# Designing a nanobody against a bacterial universal stress protein

A protein surface that mixes charged side chains, greasy patches and exposed backbone poses a chemical problem: a binder must replace the water it displaces from polar groups while fitting closely against the nonpolar ones. Here that surface belongs to a bacterial universal stress protein, and the binder is a nanobody. All structures and outcomes below are computed, and remain unconfirmed by experiment.

Target: MKILAATSGSMPAKERADYIISLAEKLGAELVVLHVINKQDDYSNGEKALDIFRFKGRGERIKTIFRVGNITDTISNTAESENADLILVGIEGGLDSLNNICRGIARNTSIPIVLVPDI

Starting nanobody: QVQLVESGGGLVQAGGSLRLSCAASGFTDDNYVIAWYRQAPGKEREWVAAIDAYNGNTKYADSVKGRFTISRDNAKNTVYLQMNSLKPEDTAVYYCYVYYQEKYWGQGTQVTVSA

Predicted complex (target, then binder):
Amino acid sequence: MKILAATSGSMPAKERADYIISLAEKLGAELVVLHVINKQDDYSNGEKALDIFRFKGRGERIKTIFRVGNITDTISNTAESENADLILVGIEGGLDSLNNICRGIARNTSIPIVLVPDI
Amino acid sequence: QVQLVESGGGLVQAGGSLRLSCAASGFTDDNYVIAWYRQAPGKEREWVAAIDAYNGNTKYADSVKGRFTISRDNAKNTVYLQMNSLKPEDTAVYYCYVYYQEKYWGQGTQVTVSA
């Protein structure tokens, strides 16, 4: 089983990263963490967000991926190319932003989307 | 083993152009993003531009948009930074950077823009 977790680069509290890692561990799943930069995002903030998973993933099977592109197209394409069974998306941008992201992903893939609320 | 080697730095007058190269080797796939950073004397290192080797998409810092262009030559495994309309504020050591299982930095190449 493989899980693709998409993170916005405005990385939430330590607890969300711990939750995602623990969930993948309990499911016996490989974890792929993706950050997508569009043309308006700060690249260094994306690196900081992925660093949390790189640090916590020591001794775990966690892969981090950095991409430049359209957010929803990149999430769906990466989920397909990584053969992900699930896509995890956080609610960091509020319900309106989340609705647009989910619609965009679902348009391009049939891989199930799981919403991870703010904890 | 990933290796990054920058070249093409030098002295140029304001308004001039310079092309930096980052020879990037040791990758087993195209799943990486090469970024250019720069550091001026007494300043923090700042991000300049990035190119995604997988899809060719690019991103620029606001301070360089419209003046700098990042590109990649797949056949030569080289990433370029074309710097046009150079300003004295662009004076810095320029580094290429990648995360590929680990973080890799080049040694840097000096760019000096005289008034």

Numbering runs sequentially along each chain, without an antibody scheme. Each mutant is compared with the parent sequence, the best design so far.

## 1. Positions 99 and 102

This mutant has arginine in place of Tyr99 and glutamine in place of Glu102, both in the binding loop CDR3. Tyr99 rests against the target's Arg54, while Glu102 has no lasting contact.

The pair is predicted to strengthen binding, and both swaps are kept. Arg99 forms a salt bridge with the target's Asp51, packs against Glu47 and Phe66, and makes a hydrogen bond involving backbone with Tyr43. Gln102 remains uninvolved. Pairing with the acidic helix probably outweighs repulsion from Arg54, although neither swap is tested alone.

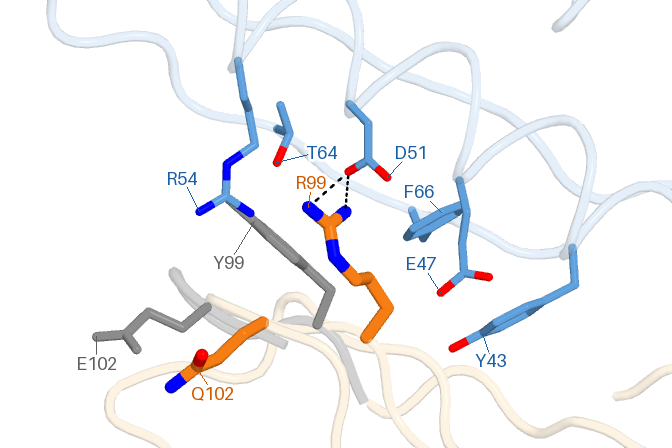
Arginine in place of Tyr99 and glutamine in place of Glu102, with the target's Glu47, Asp51 and Arg54 (old side chains gray, new orange, target blue). Dashes in these pictures mark polar contacts in a single prediction; some don't hold up in repeat predictions, and the text doesn't count them.

## 2. Position 33

Serine goes in place of Val33, a CDR1 residue touching the target's Ile37, Tyr43, Phe66 and Val68.

This swap is predicted to be helpful and joins the parent sequence. The nanobody shifts, with Ser33 lying against Phe66 and Arg67 and hydrogen-bonding to the backbone of Val68. A small polar side chain may let the loop reach this strand's backbone.

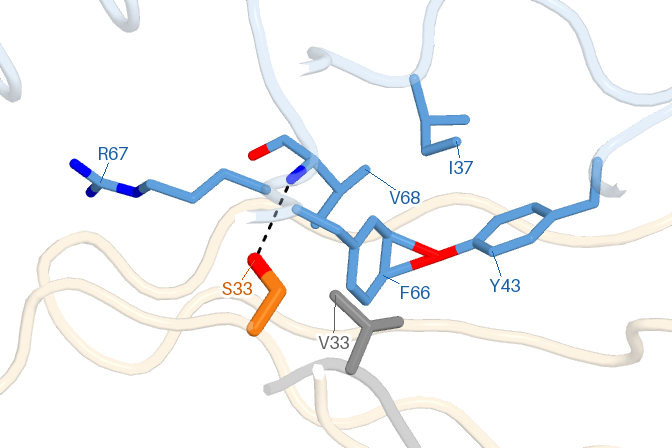
Serine in place of Val33, with the target's Phe66, Arg67 and Val68.

## 3. Position 31

In CDR1, leucine is tried in place of Asn31, which hydrogen-bonds to the target's Ser81.

The change is predicted to weaken binding greatly and is discarded. No reliable bound arrangement emerges. Leucine's nonpolar side chain may be ill suited to these polar surroundings.

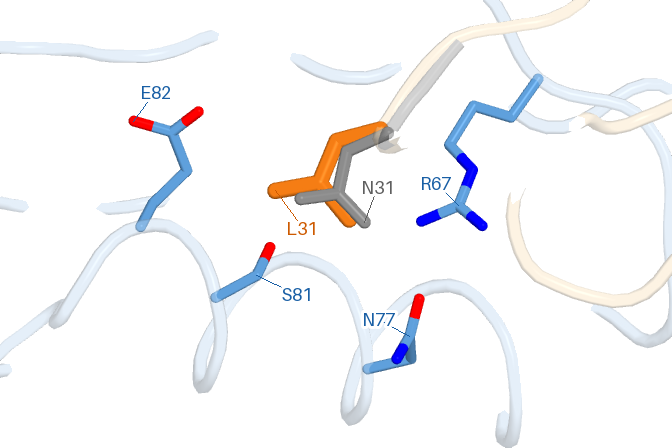
Leucine in place of Asn31, overlaid on the parent's pose, with the target's Arg67, Ser81 and Glu82.

## 4. Position 52

The next swap puts leucine in place of Asp52, a CDR2 residue now forming a salt bridge with the target's Arg67.

Predicted to be very harmful, it is dropped. The model cannot place this mutant with confidence, plausibly because leucine offers Arg67 no opposite charge.

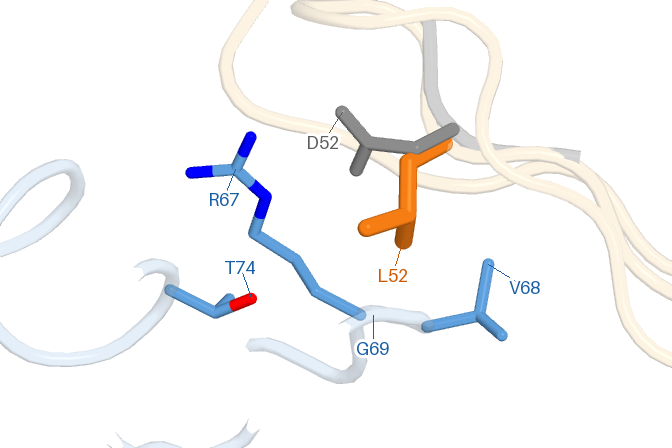
Leucine in place of Asp52, overlaid on the parent's pose, with the target's Arg67 and Val68.

## 5. Position 59

Methionine stands in place of Lys59, which lies at the end of CDR2 against the target's Val68.

The mutant is predicted to strengthen binding and becomes the parent sequence. Met59 stretches along the target's Ile37, Asn38, Lys39 and Gln40. Flexible and uncharged, it probably fits here without the cost of stripping water from a lysine.

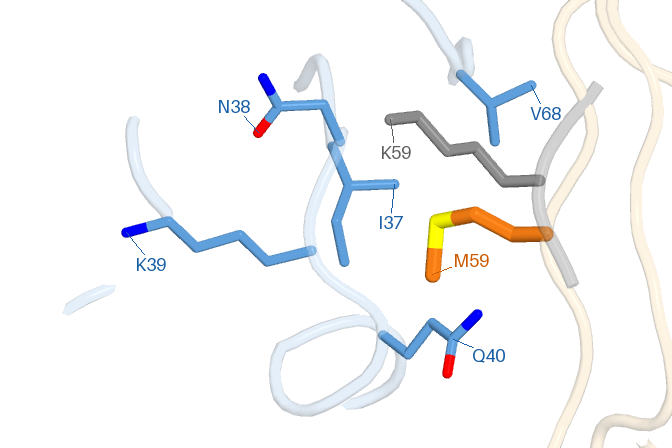
Methionine in place of Lys59, with the target's Ile37, Asn38, Lys39, Gln40 and Val68.

## 6. Position 33

Here tryptophan appears in place of Ser33, which touches the target's Arg67 and hydrogen-bonds to the Val68 backbone.

The swap is predicted to weaken binding sharply, so serine stays. Trp33 reaches Ile37, Tyr43 and Phe66, but the backbone bond disappears, as does the bridge from the binder's Asp52 to Arg67. Its bulk seems to displace the loops, consistent with serine also outdoing valine.

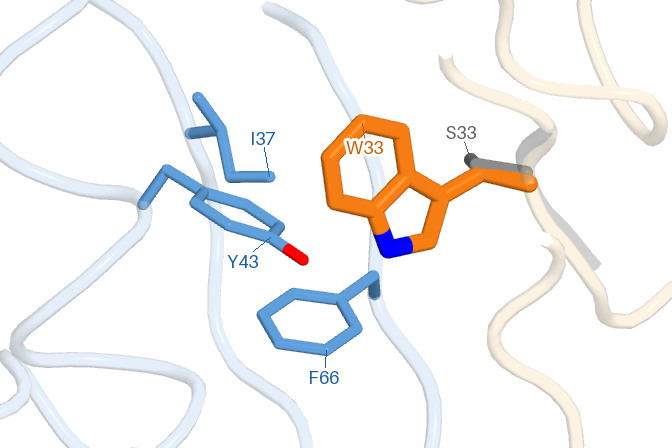
Tryptophan in place of Ser33, with the parent overlaid on the new pose and the target's Ile37, Tyr43 and Phe66.

## 7. Positions 50 and 52

This CDR2 mutant combines methionine in place of Ala50 with tyrosine in place of Asp52. Ala50 only grazes the target's Val68, while Asp52 pairs with Arg67.

Together they are predicted to be highly harmful, and neither is kept. The complex has no dependable geometry. Lost charge pairing, crowding by the larger side chains, or both could be responsible.

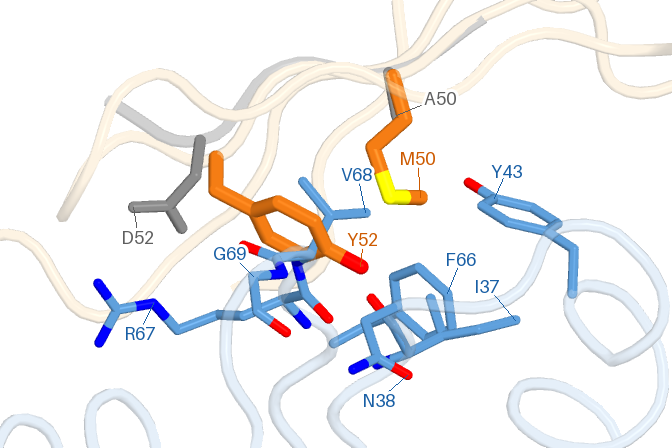
Methionine in place of Ala50 and tyrosine in place of Asp52, overlaid on the parent's pose, with the target's Tyr43, Arg67 and Val68.

## 8. Positions 51 and 52

Phenylalanine goes in place of the binder's Ile51, which scarcely meets the target's Val68, and threonine in place of Asp52, the partner of Arg67.

The combination is predicted to weaken binding severely and is set aside. How it would dock is uncertain. Threonine is small and polar but cannot form a salt bridge, and phenylalanine may separately disturb CDR2.

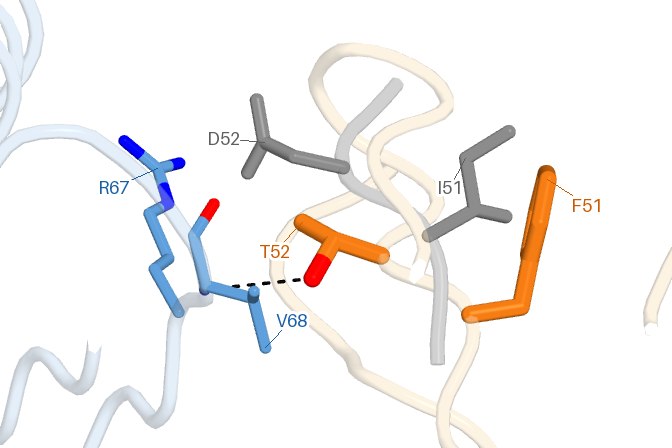
Phenylalanine in place of Ile51 and threonine in place of Asp52, with the target's Arg67 and Val68.

## 9. Positions 97 and 99

CDR3 receives aspartate in place of Tyr97 and lysine in place of Arg99. Tyr97 hydrogen-bonds to the target's Glu47. Arg99 by now bridges Glu47 and Asp51, packs against Leu50, and hydrogen-bonds to Thr64 and the Phe66 backbone.

These swaps are predicted to be very harmful, leaving the parent sequence unchanged. Asp97 merely brushes Tyr43. Lys99 keeps the bridge to Glu47 but loses Asp51 and the bonds to the strand. Lysine probably cannot match arginine's broad bonding group, though placing an acid near Glu47 may also hurt.

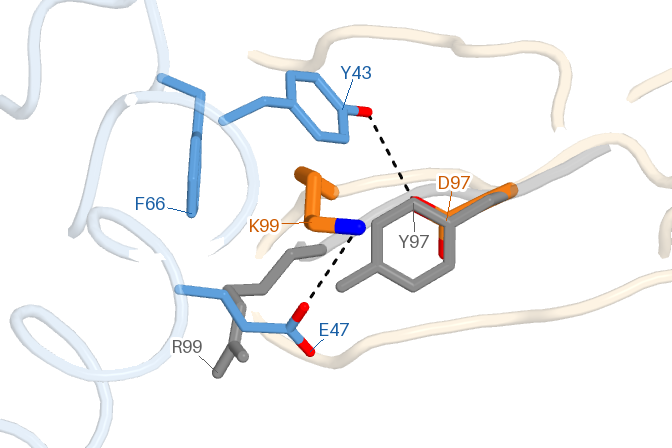
Aspartate in place of Tyr97 and lysine in place of Arg99, with the parent overlaid on the new pose and the target's Tyr43, Glu47 and Phe66.

## 10. Position 103

Histidine is tested in place of Lys103, a CDR3 residue forming a salt bridge with the target's Asp51.

The swap is predicted to weaken binding drastically, and lysine is retained. No convincing complex forms in the model. Shorter and mostly neutral, histidine is unlikely to sustain the bridge.

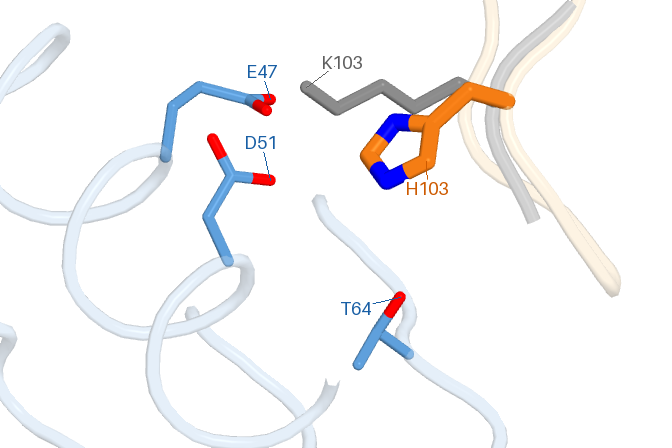
Histidine in place of Lys103, overlaid on the parent's pose, with the target's Glu47, Asp51 and Thr64.

## 11. Position 52

Glutamine goes in place of Asp52, the acid facing the target's Arg67.

This too is predicted to be strongly harmful and is rejected. The mutant finds no well-defined position, suggesting that a longer, neutral hydrogen-bonding group cannot stand in for aspartate.

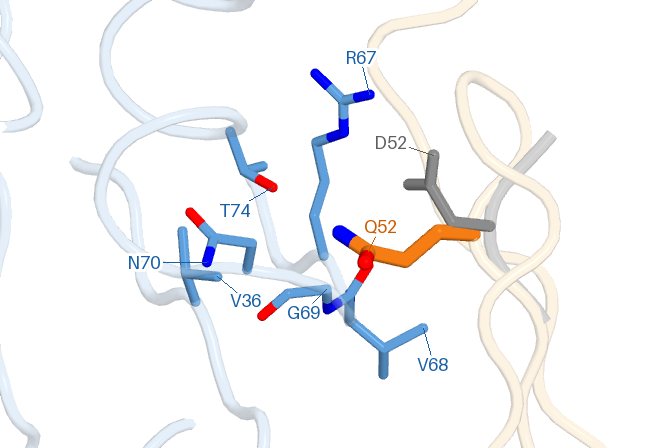
Glutamine in place of Asp52, overlaid on the parent's pose, with the target's Arg67, Val68 and Gly69.

## 12. Position 52

With tryptophan in place of Asp52, an aromatic ring system replaces the salt-bridge partner of the target's Arg67.

The change is predicted to weaken binding greatly, so aspartate remains. Docking is again unresolved. Aromatic rings can stack on arginine, but every replacement tried here removes the negative charge, which is the likeliest shared cause.

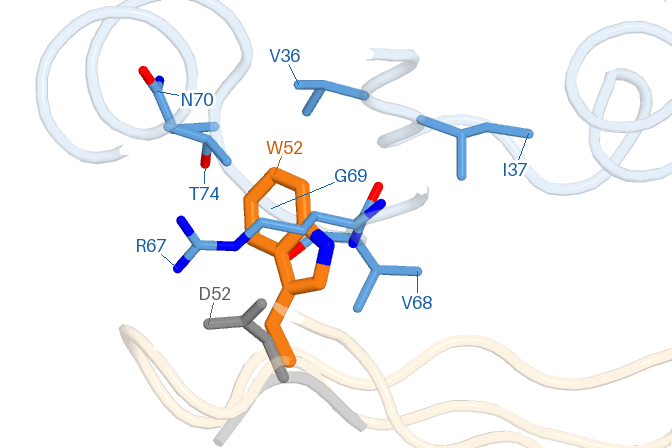
Tryptophan in place of Asp52, overlaid on the parent's pose, with the target's Arg67, Val68 and Thr74.

## 13. Position 101

This mutant carries glutamate in place of Gln101. The CDR3 glutamine lies against the target's Lys63 and bonds backbone to backbone with Thr64.

The swap is predicted to be harmful, though less so than the preceding ones, and is not kept. Glu101 makes only glancing contact with Arg54 and Lys63, without a salt bridge. The Thr64 bond goes, along with the backbone bond between the binder's Arg99 and the target's Phe66. The added charge may pull CDR3 away from the strand.

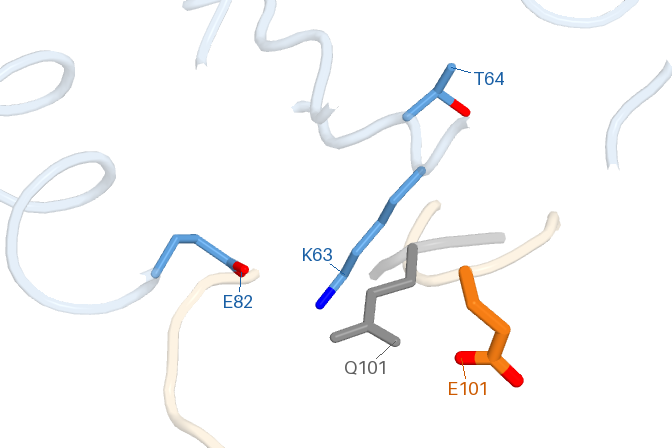
Glutamate in place of Gln101, with the target's Lys63, Thr64 and Glu82.

## 14. Positions 59 and 99

Starting residues return: lysine in place of Met59 and tyrosine in place of Arg99. Met59 covers the target's Ile37 to Gln40, while Arg99 links the acidic helix to the neighboring strand.

The reversal is predicted to weaken binding substantially and is abandoned. Lys59 touches only Asn38 and Val68. Tyr99 packs against Glu47, Leu50 and Phe66 and hydrogen-bonds to Asp51, but loses the salt bridges and strand bonds. Both swaps probably contribute.

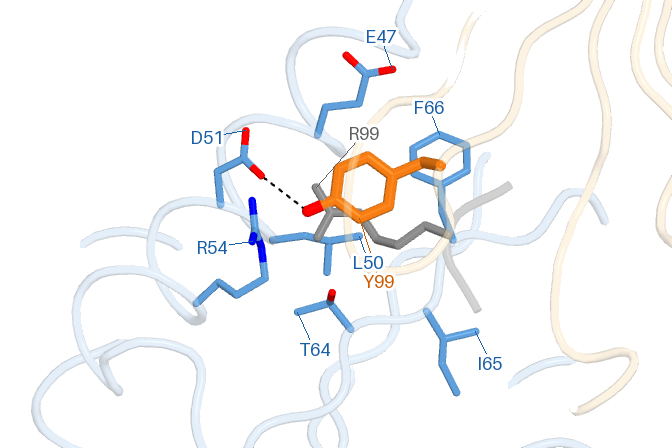
Tyrosine in place of Arg99, with the target's Glu47, Leu50, Asp51 and Phe66.

## 15. Positions 29 and 99

Glutamate in place of Asp29 accompanies methionine in place of Arg99. Asp29, in CDR1, hardly reaches the target's Ser81, whereas Arg99 pairs with Glu47 and Asp51.

The mutant is predicted to be very harmful to binding, and neither swap survives. Glu29 gains a salt bridge to the target's Lys63, while Met99 lies against Glu47, Leu50, Arg54 and Phe66. Packing and a new bridge elsewhere apparently cannot replace arginine's polar network.

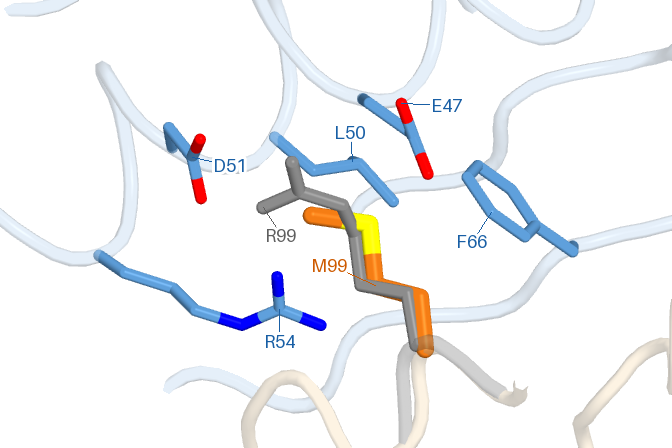
Methionine in place of Arg99, with the parent overlaid on the new pose and the target's Glu47, Leu50, Asp51 and Phe66.

## 16. Positions 53 and 101

Leucine goes in place of Ala53 in CDR2, and asparagine in place of Gln101 in CDR3. Ala53 has no persistent contact, while Gln101 touches the target's Lys63 and bonds to the Thr64 backbone.

The pair is predicted to strengthen binding, and both are kept. Leu53 stays clear of the target, Asn101 preserves glutamine's contacts, and the binder's Asn31 loses its bond to Ser81. These contacts do not explain the gain, and neither swap can be credited alone.

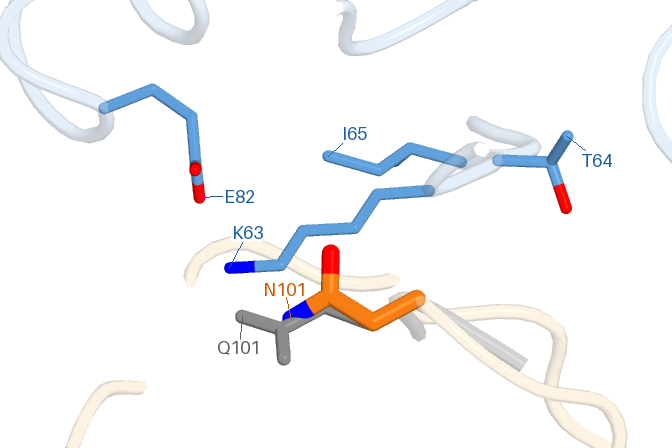
Asparagine in place of Gln101, with the target's Lys63, Thr64 and Ile65.

## What this target wants from a binder

The best design carries Ser33, Leu53, Met59, Arg99, Asn101 and Gln102. It is predicted to bind far more strongly than the starting nanobody, with a confidently modelled interface.

Final nanobody: QVQLVESGGGLVQAGGSLRLSCAASGFTDDNYSIAWYRQAPGKEREWVAAIDLYNGNTMYADSVKGRFTISRDNAKNTVYLQMNSLKPEDTAVYYCYVRYNQKYWGQGTQVTVSA

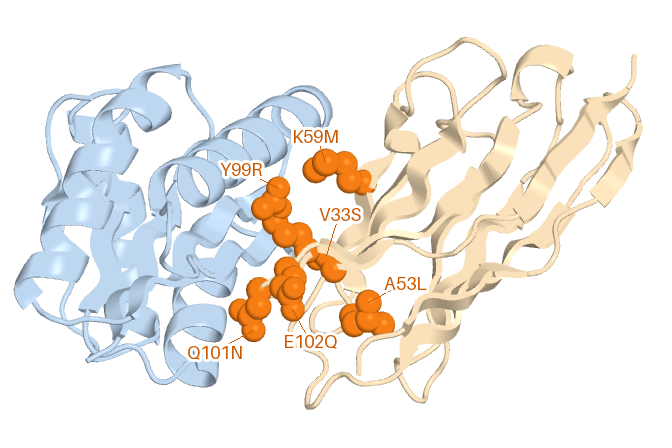
The final complex, target pale blue and binder pale orange, with side chains that differ from the start as orange spheres.

The predictions favor matching charges on both sides of the site. The binder's Arg99 and Lys103, supported by Tyr97, engage the target's acidic Glu47 and Asp51, while the binder's Asp52 pairs with the target's Arg67.

They also favor close approach to the target's strand from Lys63 to Val68. The binder's small Ser33 and its Asn55 hydrogen-bond to the Val68 backbone, while Arg99 and a neutral amide residue at 101 pair their backbones with Phe66 and Thr64. Flexible, uncharged Met59 covers the target's Ile37 to Gln40, and the framework residues Tyr37 and Trp47 rest against the target's Tyr43.

In the binder, the predictions argue against bulk at 33, leucine at 31, an acid at 101, and loss of charge at 52 or 103. Arginine appears preferable at 99, although every comparison there includes a second swap.